Antibody replacements against a bacterial phosphatase-like domain

The target is the beta-lactamase hydrolase-like protein phosphatase-like domain-containing protein, from bacteria.

Target sequence: MMSDAFSAIHNYRAVDDRLGTSGQPTEAQLADVARAGFMTVINLALHDDPRYSLADEAGTVRSLGLDYVHIPVQFVAPKQSELLAFFDAMDARTEEKVWMHCAANYRVTVFLGLYRMVRQGWPRERAFELMDGLWKPNDVWAAFIEEALAKKPSP

Starting antibody, heavy-chain and light-chain variable domains: VH: QVQLVQSGAEVKKPGASVKLSCKASGYSSVPNVIHWVRQAPGQSLEWLGWITIDLGILQYSQKFQDRVTITRDTSARTSYMELSSLRSGDTAVYFCARLGGSDPDGYFDYWGKGTLVTVSS VL: DIQMTQSPDSLAVSLGERATINCKSSQSVLRKSSKIYLLAWYQQKPGQPPKVLIYWASTRASGVPDRFSASGSGTDFTLTISSLQAADVAVYYCHQDLNGRSTFGQGTKVEIK

Backbone model:
């Protein structure tokens, strides 16, 4: 069940009963995520600047009893290898509650949208719907999306 | 577009305090991290500190940490900067500026117009 | 904190000629995780707030004319105005923002000769 506590998390976007997405939560908000039964936090932001990251998010998340997956994605230079690492992390956790965040929920909406298309067969229009009213990909991210979708068929 | 709206000019006596405001109006697609920067007449820019509007995390300049207090009101999207124990050397234009980008980008993309604080006896 | 030193303090250049401003940091301003120098250049005209021209040592901000360019690495950085125009009369500041502890150079006043 979605909690009103999540509505205060920066750029929060509900997905379903299993998945939550947002920008950077506070430590108190991570505790709320844990209390709601989430088992993993995936962070796609860099965390070497105190203005955009907690001092020790890994320690905070682990002390709450959750797994912490950090895939640092530079906003201006996302890599396909980082996307594949995200796919692997999601594929390992299909039956548990997963919270995904970055600084502003921009990287997450692209990565999750691509996961929906590439791994789950979603139509493009639905796959990226979390971006609506949040942001539009710039040229770098638009090219990144097209590169991911142009991959060769699997053997 | 983001606009930073600052409070009006202040005239203060030595030993007093001043509290300035900076409201981030308009839609922002990145977190509002507000830096406070001052400029005395004919002098360079001097950083005072920063605060995250949504998170309340902050850092002060070492030079000013004993006299500066930076706060925020998240619902009003406003940062406040208070400087205490004013002296004539605190006469300056006080700017607020927003940190650009998502990682962050390491520069200030929007600046307020500045607030003149004059400290005179 | 990281000290930023500009040279020269003032510069007089004929219209259409090249203006060069140097900035030296007391230590590296490299964000190691991204390999990006968090070094910016601002233009400030009288009575106005600063306006960003360059960030990441060499990236021109949106709307900034081509005559502005910048380069540098390590601790040594340069801003160049390839053909000075009357609108370029201003004070120019270098700025570093590594880990949020911003510092600025003392400024360089550019005038028409």
């Amino acid at each position: 069940m979605m909690s009103d506590a999540f509505s205060a998390i920066h750029n929060y976007r509900a997905v379903d009963d299993r998945l939550g997405t947002s920008g950077q939560p506070t430590e108190a908000q991570l505790a709320d995520v844990a209390r709601a039964g989430f088992m993993t936090v995936i962070n796609l932001a860099l965390h070497d600047d105190p203005r955009y990251s907690l001092a020790d998010e890994a320690g905070t998340v682990r002390s709450l009893g959750l797994d912490y997956v950090h895939i640092p994605v530079q906003f201006v230079a996302p890599k396909q290898s980082e996307l594949l690492a995200f796919f692997d992390a999601m594929d390992a956790r299909t039956e548990e509650k997963v919270w995904m965040h970055c600084a502003a929920n921009y990287r997450v909406t692209v990565f999750l949208g691509l996961y929906r298309m590439v791994r789950q067969g979603w139509p493009r229009e639905r796959a990226f719907e979390l971006m609506d009213g949040l942001w539009k990909p710039n040229d770098v991210w638009a090219a990144f999306i097209e590169e991911a979708l142009a991959k060769k068929p699997s053997p | 577009q983001v606009q930073l709206v600052q409070s009006g000019a202040e005239v203060k006596k030595p030993g007093a305090s001043v509290k300035l405001s900076c409201k981030a109006s308009g839609y922002s697609s990145v977190p509002n991290v507000i830096h406070w920067v001052r400029q005395a007449p004919g002098q360079s820019l001097e950083w005072l500190g920063w605060i995250t509007i949504d998170l309340g995390i902050l850092q002060y300049s070492q030079k000013f940490q004993d006299r500066v207090t930076i706060t925020r009101d998240t619902s009003a999207r406003t940062s406040y900067m208070e400087l205490s124990s004013l002296r004539s050397g605190d006469t300056a234009v006080y700017f607020c500026a927003r940190l650009g980008g998502s990682d962050p980008d390491g520069y200030f993309d929007y600046w307020g117009k500045g607030t003149l604080v004059t400290v005179s006896s | 904190d990281i000290q930023m030193t500009q040279s020269p303090d003032s510069l007089a250049v004929s219209l259409g000629e090249r203006a060069t401003i140097n900035c030296k940091s007391s230590q590296s301003v490299l964000r190691k995780s991204s390999k990006i120098y968090l070094l910016a250049w601002y233009q400030q005209k009288p009575g106005q707030p600063p306006k960003v021209l360059i960030y990441w040592a060499s990236t021109r901000a949106s709307g900034v004319p081509d005559r502005f360019s910048a380069s540098g690495s390590g601790t040594d950085f340069t801003l160049t105005i390839s053909s000075l125009q009357a609108a370029d009369v201003a004070v120019y500041y270098c700025h570093q923002d590594l880990n949020g502890r911003s510092t600025f150079g003392q400024g360089t006043k550019v005038e028409i000769k």

The structures and the verdicts on binding below all come from computation on predicted models, not from laboratory measurement. Residues are numbered sequentially along each chain.

The first trial made two replacements: asparagine in place of heavy-chain Ser102, in CDR-H3, and tyrosine in place of light-chain Asp97, in CDR-L3. Ser102 lay against target Phe75 and its backbone hydrogen-bonded to target Arg107; Asp97 formed a salt bridge and a backbone hydrogen bond with target Arg51. The pair underperformed the starting design by a wide margin in silico, so the start remained the current lead. The model gave no reliable placement, so new contacts cannot be read. Losing the negative charge opposite Arg51 may have hurt, but the two changes were not separated.

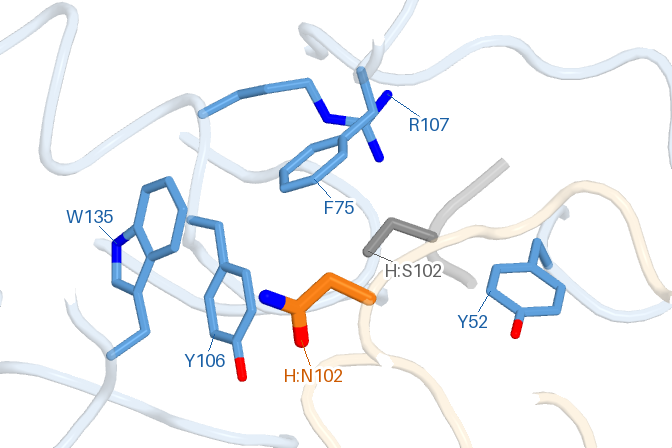
Asparagine in place of heavy-chain Ser102, laid onto the earlier pose near target Tyr52, Phe75, Tyr106, Arg107 and Trp135; old side chain gray, new one orange, target residues blue. In every panel, a dashed line is a polar contact in that particular model; only those that persist from model to model count as bonds in the text.

The second trial put serine in place of heavy-chain Leu99, a CDR-H3 residue whose side chain rested on target Arg51. It was a poorer predicted binder, and the lead stood. Again the modelled pose was too uncertain to show what serine touched. Serine is smaller and more polar, so it probably offered less nonpolar surface to the arginine's carbon chain.

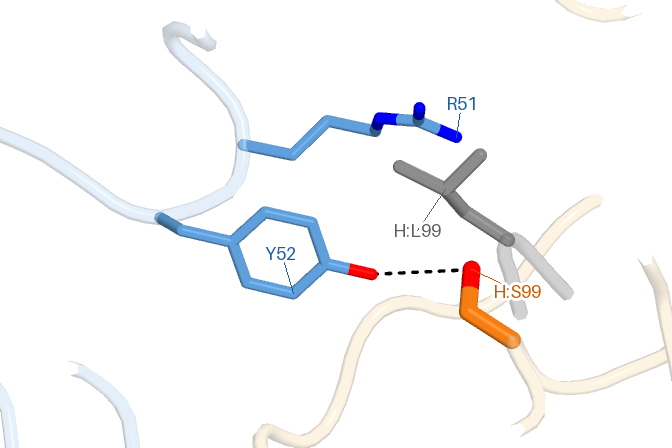
Serine in place of heavy-chain Leu99, with target Arg51 and Tyr52.

Next came lysine in place of heavy-chain Asp103, also in CDR-H3. The aspartate touched target Leu46 and Phe75, hydrogen-bonded through its side chain to the backbone of Phe75, and formed a salt bridge with target Arg107. The replacement was computed to be strongly unfavorable and was dropped. No dependable pose emerged, but the likely reason is charge: lysine would set a positive group near Arg107 where a negative one had been.

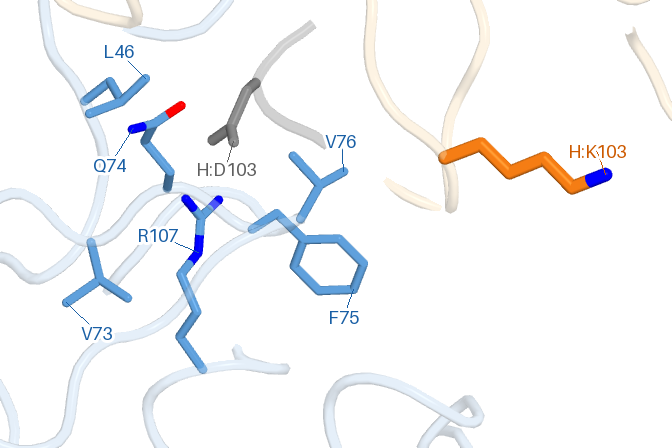
Lysine in place of heavy-chain Asp103, laid onto the earlier pose near target Leu46, Val73, Gln74, Phe75, Val76 and Arg107.

The fourth trial tested leucine in place of heavy-chain Pro104, the neighboring CDR-H3 residue, which sat against target Asp49 and Tyr52. The design ranked much lower, and the lead was unchanged. The model could not place the variant with confidence. Both side chains are nonpolar, so polarity does not explain the drop; leucine's greater flexibility is one possible cause.

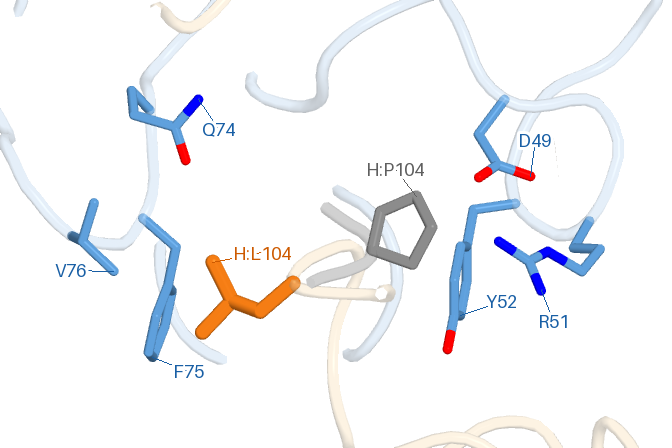
Leucine in place of heavy-chain Pro104, with target Asp49, Arg51, Tyr52, Gln74, Phe75 and Val76.

The fifth trial returned to heavy-chain Ser102, with its contact to target Phe75 and backbone hydrogen bond to target Arg107, and tried valine. This variant outperformed the lead in silico and replaced it. Valine kept the contact with Phe75 and added one with target Tyr106, although the backbone bond to Arg107 was no longer seen. A nonpolar side chain probably suits these two aromatic rings better than serine's hydroxyl.

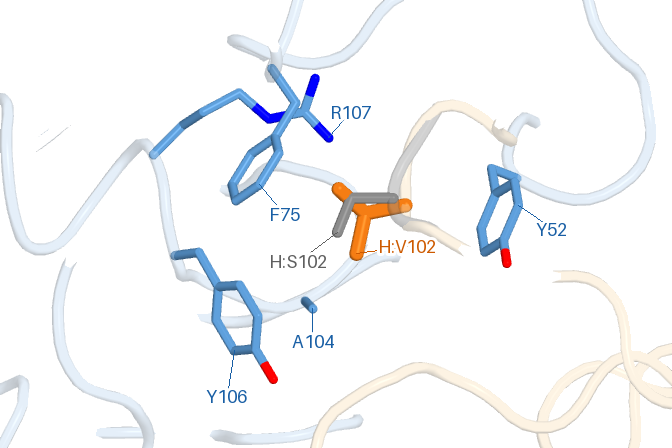
Valine in place of heavy-chain Ser102, with target Tyr52, Phe75, Ala104, Tyr106 and Arg107.

In the sixth trial, asparagine took the place of two heavy-chain residues: Ser29 in CDR-H1 and Ile57 in CDR-H2. Ser29 touched target Tyr106 and hydrogen-bonded to it through both backbone and side chain; Ile57 only grazed target Pro50, Ser53 and Leu54. The modelled interface improved, and both replacements were carried forward. Asn29 reached target Leu134, bonding to its backbone, while its own backbone bonded to target His10 and Asn11. Asn57 bonded to the backbone of Pro50. Asparagine's polar amide plausibly suits exposed target backbone, though the trial cannot say which change mattered more.

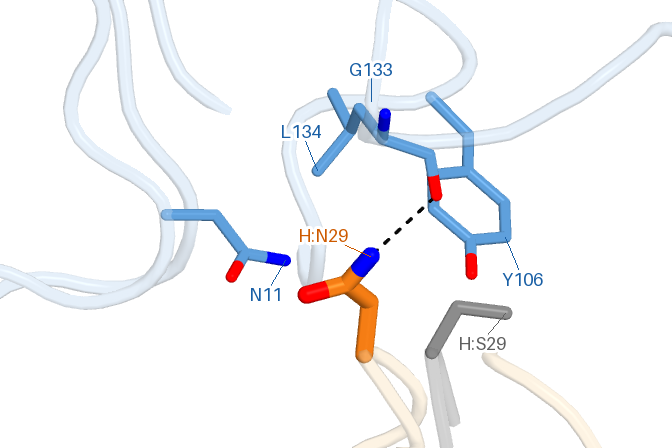
Asparagine in place of heavy-chain Ser29, with target Asn11, Tyr106, Gly133 and Leu134.

The seventh trial combined three: alanine in place of heavy-chain Val30 and isoleucine in place of heavy-chain Pro31, both in CDR-H1, and threonine in place of light-chain Ser34 in CDR-L1. All three old residues made only marginal contact: Val30 with target Tyr106, Pro31 with target His10, Ala103 and Ala104, and Ser34 with target Gln74. Together they made a better predicted binder, which became the lead. Ile31 settled against His10, Tyr52 and Ala103, Thr34 against Gln74, and Ala30's backbone bonded to Tyr106. Isoleucine's larger nonpolar surface may have helped, but credit cannot be divided.

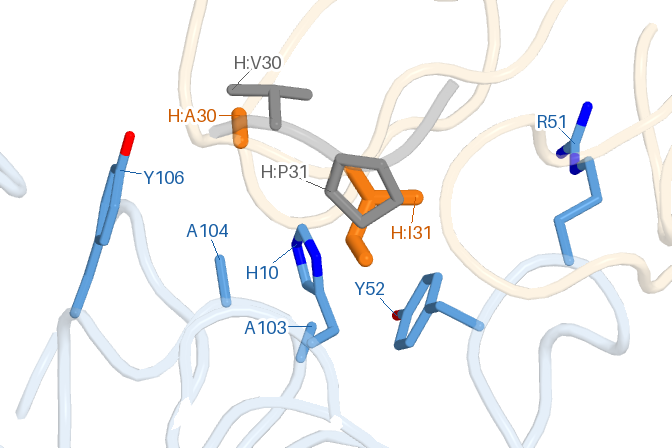
Isoleucine in place of heavy-chain Pro31 and alanine in place of heavy-chain Val30, with target His10, Arg51, Tyr52, Ala103, Ala104 and Tyr106.

The eighth trial placed isoleucine in place of heavy-chain Leu99, which still leaned on target Arg51. The design ranked higher and became the current lead. Yet Ile99 made less contact with Arg51 than leucine had. Elsewhere, heavy-chain Asn57 gained contact with Arg51 and a bond to the backbone of target Ser53, while some CDR-H1 contacts were lost. The contacts at position 99 itself do not explain the gain.

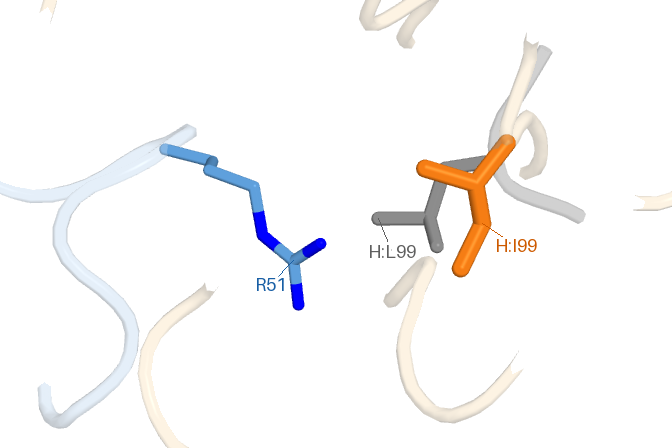
Isoleucine in place of heavy-chain Leu99, with target Arg51.

The ninth trial introduced threonine in place of heavy-chain Asn29, isoleucine in place of light-chain Asn99 and tyrosine in place of light-chain Gly100. Asn29 was bonded to the backbones of target Gly133 and Leu134, and through its own backbone to His10 and Asn11; Asn99 touched target Pro50, and Gly100 scarcely met Arg51. The result was far poorer in silico, and the lead held. Thr29 lost the bonds to His10 and Gly133, and Ile99 had no steady contact. Tyr100 did gain Asp49, Pro50 and Arg51, but heavy-chain His35 lost its bond to Arg51. Threonine lacks asparagine's amide, a possible part of the loss; the three effects remain entangled.

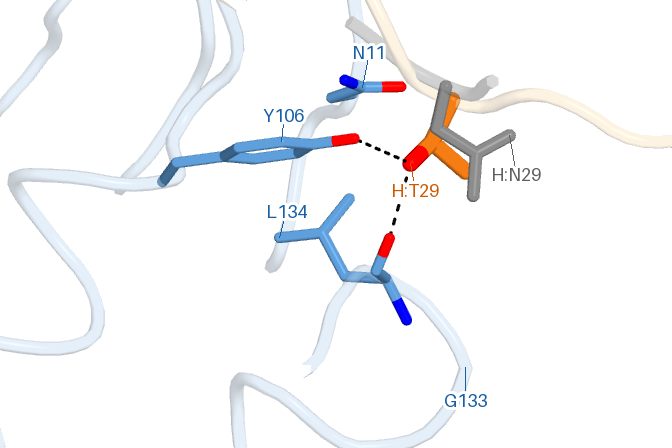
Threonine in place of heavy-chain Asn29, with target Asn11, Tyr106, Gly133 and Leu134.

The tenth trial paired aspartate in place of heavy-chain Val102, which touched target Phe75 and Tyr106, with lysine in place of light-chain Asn99, which touched target Pro50. The modelled interface deteriorated, and neither was kept. Asp102 retained both aromatic contacts and gained a salt bridge with Arg107; Lys99 still touched Pro50. The extra salt bridge evidently did not compensate, perhaps because a charged group is a poor match for the aromatic rings.

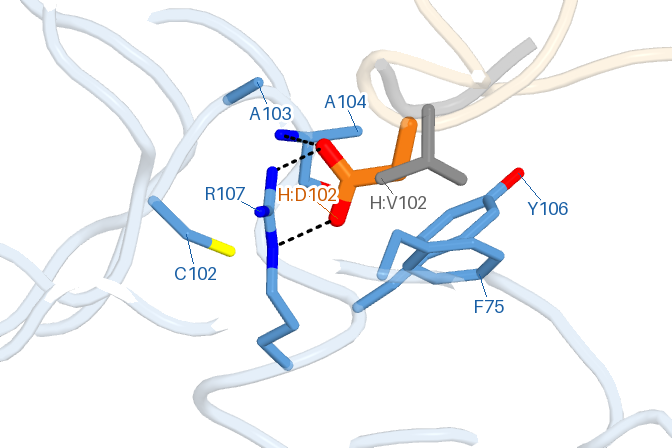
Aspartate in place of heavy-chain Val102, with target Phe75, Cys102, Ala103, Ala104, Tyr106 and Arg107.

The eleventh trial used isoleucine in place of heavy-chain Val102, again starting from contacts with Phe75 and Tyr106, and serine in place of light-chain Thr34, which touched Gln74. It ranked lower, leaving the lead intact. Both new residues kept the same partners, so their own contacts do not account for the result. Small changes elsewhere went both ways.

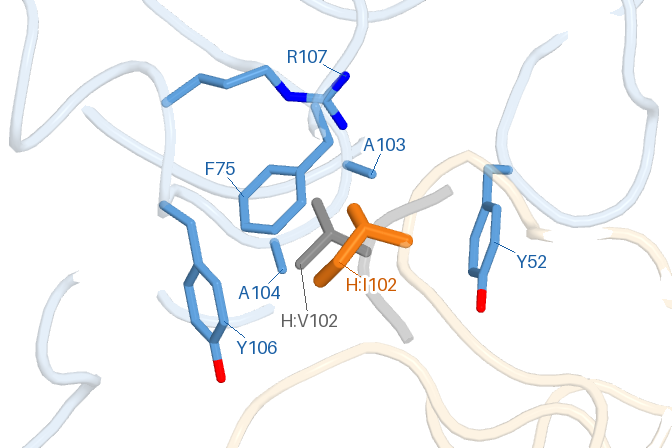
Isoleucine in place of heavy-chain Val102, with target Tyr52, Phe75, Ala103, Ala104, Tyr106 and Arg107.

The twelfth trial put aspartate in place of heavy-chain Gly106, late in CDR-H3 and only lightly in touch with target Arg51. The change was computed to be highly unfavorable and was rejected. Asp106 merely brushed target Tyr52. Adding a charged side chain where there was none may have disturbed the loop, but the contacts do not establish this.

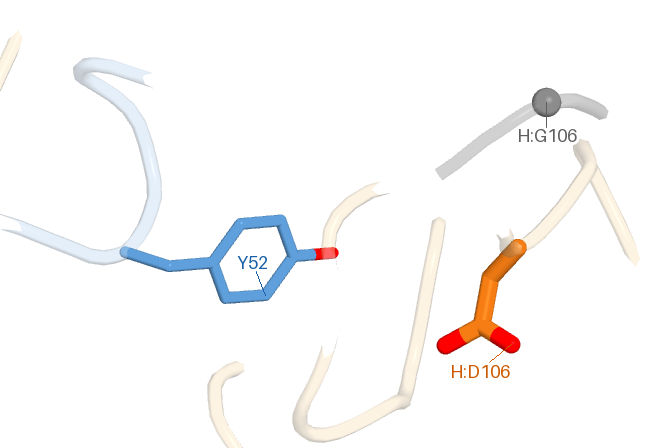
Aspartate in place of heavy-chain Gly106, with the old binder laid onto the new pose, and target Tyr52.

The thirteenth trial joined valine in place of heavy-chain Ile31, which touched target Tyr52, Ala103 and Ala104, with phenylalanine in place of light-chain Asn99, on target Pro50, and proline in place of light-chain Gly100, near Arg51. This was a poorer predicted binder, and the lead was retained. Val31 lost Ala104, in keeping with its smaller size; Phe99 added Asp49, while Pro100 made no lasting contact. His35 again lost its bond to Arg51. No single replacement can be blamed.

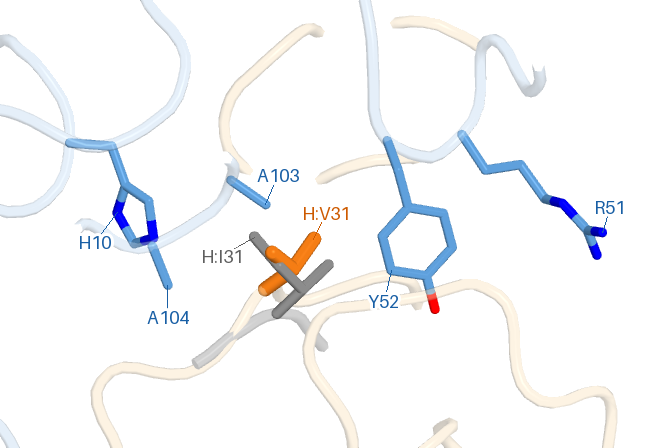
Valine in place of heavy-chain Ile31, with target His10, Arg51, Tyr52, Ala103 and Ala104.

The fourteenth trial tried phenylalanine in place of heavy-chain Val102, alone, against the same Phe75 and Tyr106 contacts. It underperformed the lead in silico and was set aside. Phe102 kept both partners and added Ala104, but heavy-chain Leu55 lost His10 and Tyr52, and Asn57 lost Arg51. The larger ring may have gained local contact at the expense of CDR-H2.

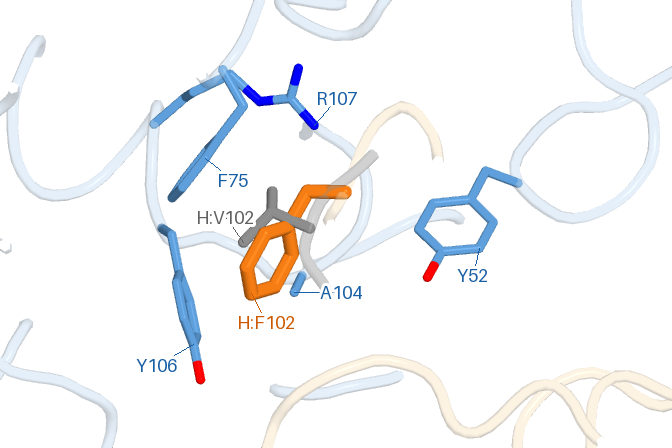
Phenylalanine in place of heavy-chain Val102, with target Tyr52, Phe75, Ala104, Tyr106 and Arg107.

The overall best was therefore the design from the eighth trial, predicted to rank far above the start.

Final antibody, heavy-chain and light-chain variable domains: VH: QVQLVQSGAEVKKPGASVKLSCKASGYSNAINVIHWVRQAPGQSLEWLGWITIDLGNLQYSQKFQDRVTITRDTSARTSYMELSSLRSGDTAVYFCARIGGVDPDGYFDYWGKGTLVTVSS VL: DIQMTQSPDSLAVSLGERATINCKSSQSVLRKSTKIYLLAWYQQKPGQPPKVLIYWASTRASGVPDRFSASGSGTDFTLTISSLQAADVAVYYCHQDLNGRSTFGQGTKVEIK

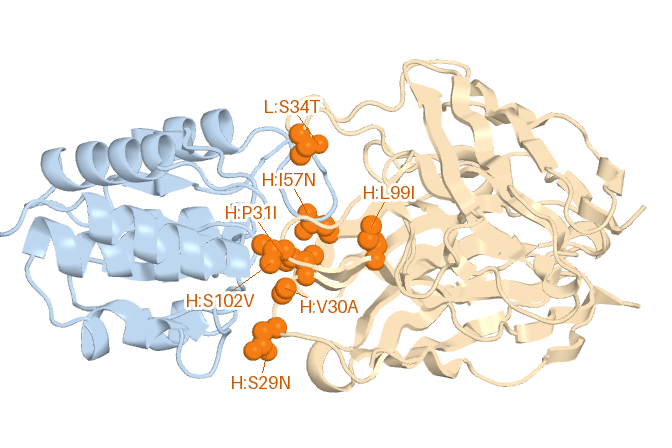
The whole final complex, target pale blue and binder pale orange, with side chains that differ from the start shown as orange spheres.

What the predictions favor is a heavy-chain-led interface, with light-chain support around Asp48, Arg51 and Gln74. Heavy-chain position 103 calls for a negative charge facing target Arg107; avoid lysine. Position 102 favors a compact nonpolar side chain against Phe75 and Tyr106: valine beat serine and phenylalanine directly, while asparagine, aspartate and isoleucine fell short only in combined trials. At position 99, isoleucine beat leucine, and serine did worse than leucine, so keep it nonpolar. Keep Pro104 and Gly106, whose single replacements were strongly disfavored.

In CDR-H1, asparagine at 29 and isoleucine at 31 are the favored choices, for polar contact with target backbone and nonpolar contact with Tyr52 and the alanines, but neither was tested alone. The same doubt covers Asn57, Ala30 and light-chain Thr34. Light-chain Asp97 is best kept as a negative partner for Arg51, and Asn99 and Gly100 left alone, since every trial that changed them ranked lower, always alongside other replacements. Above all, an added contact, even a salt bridge, did not ensure a better prediction.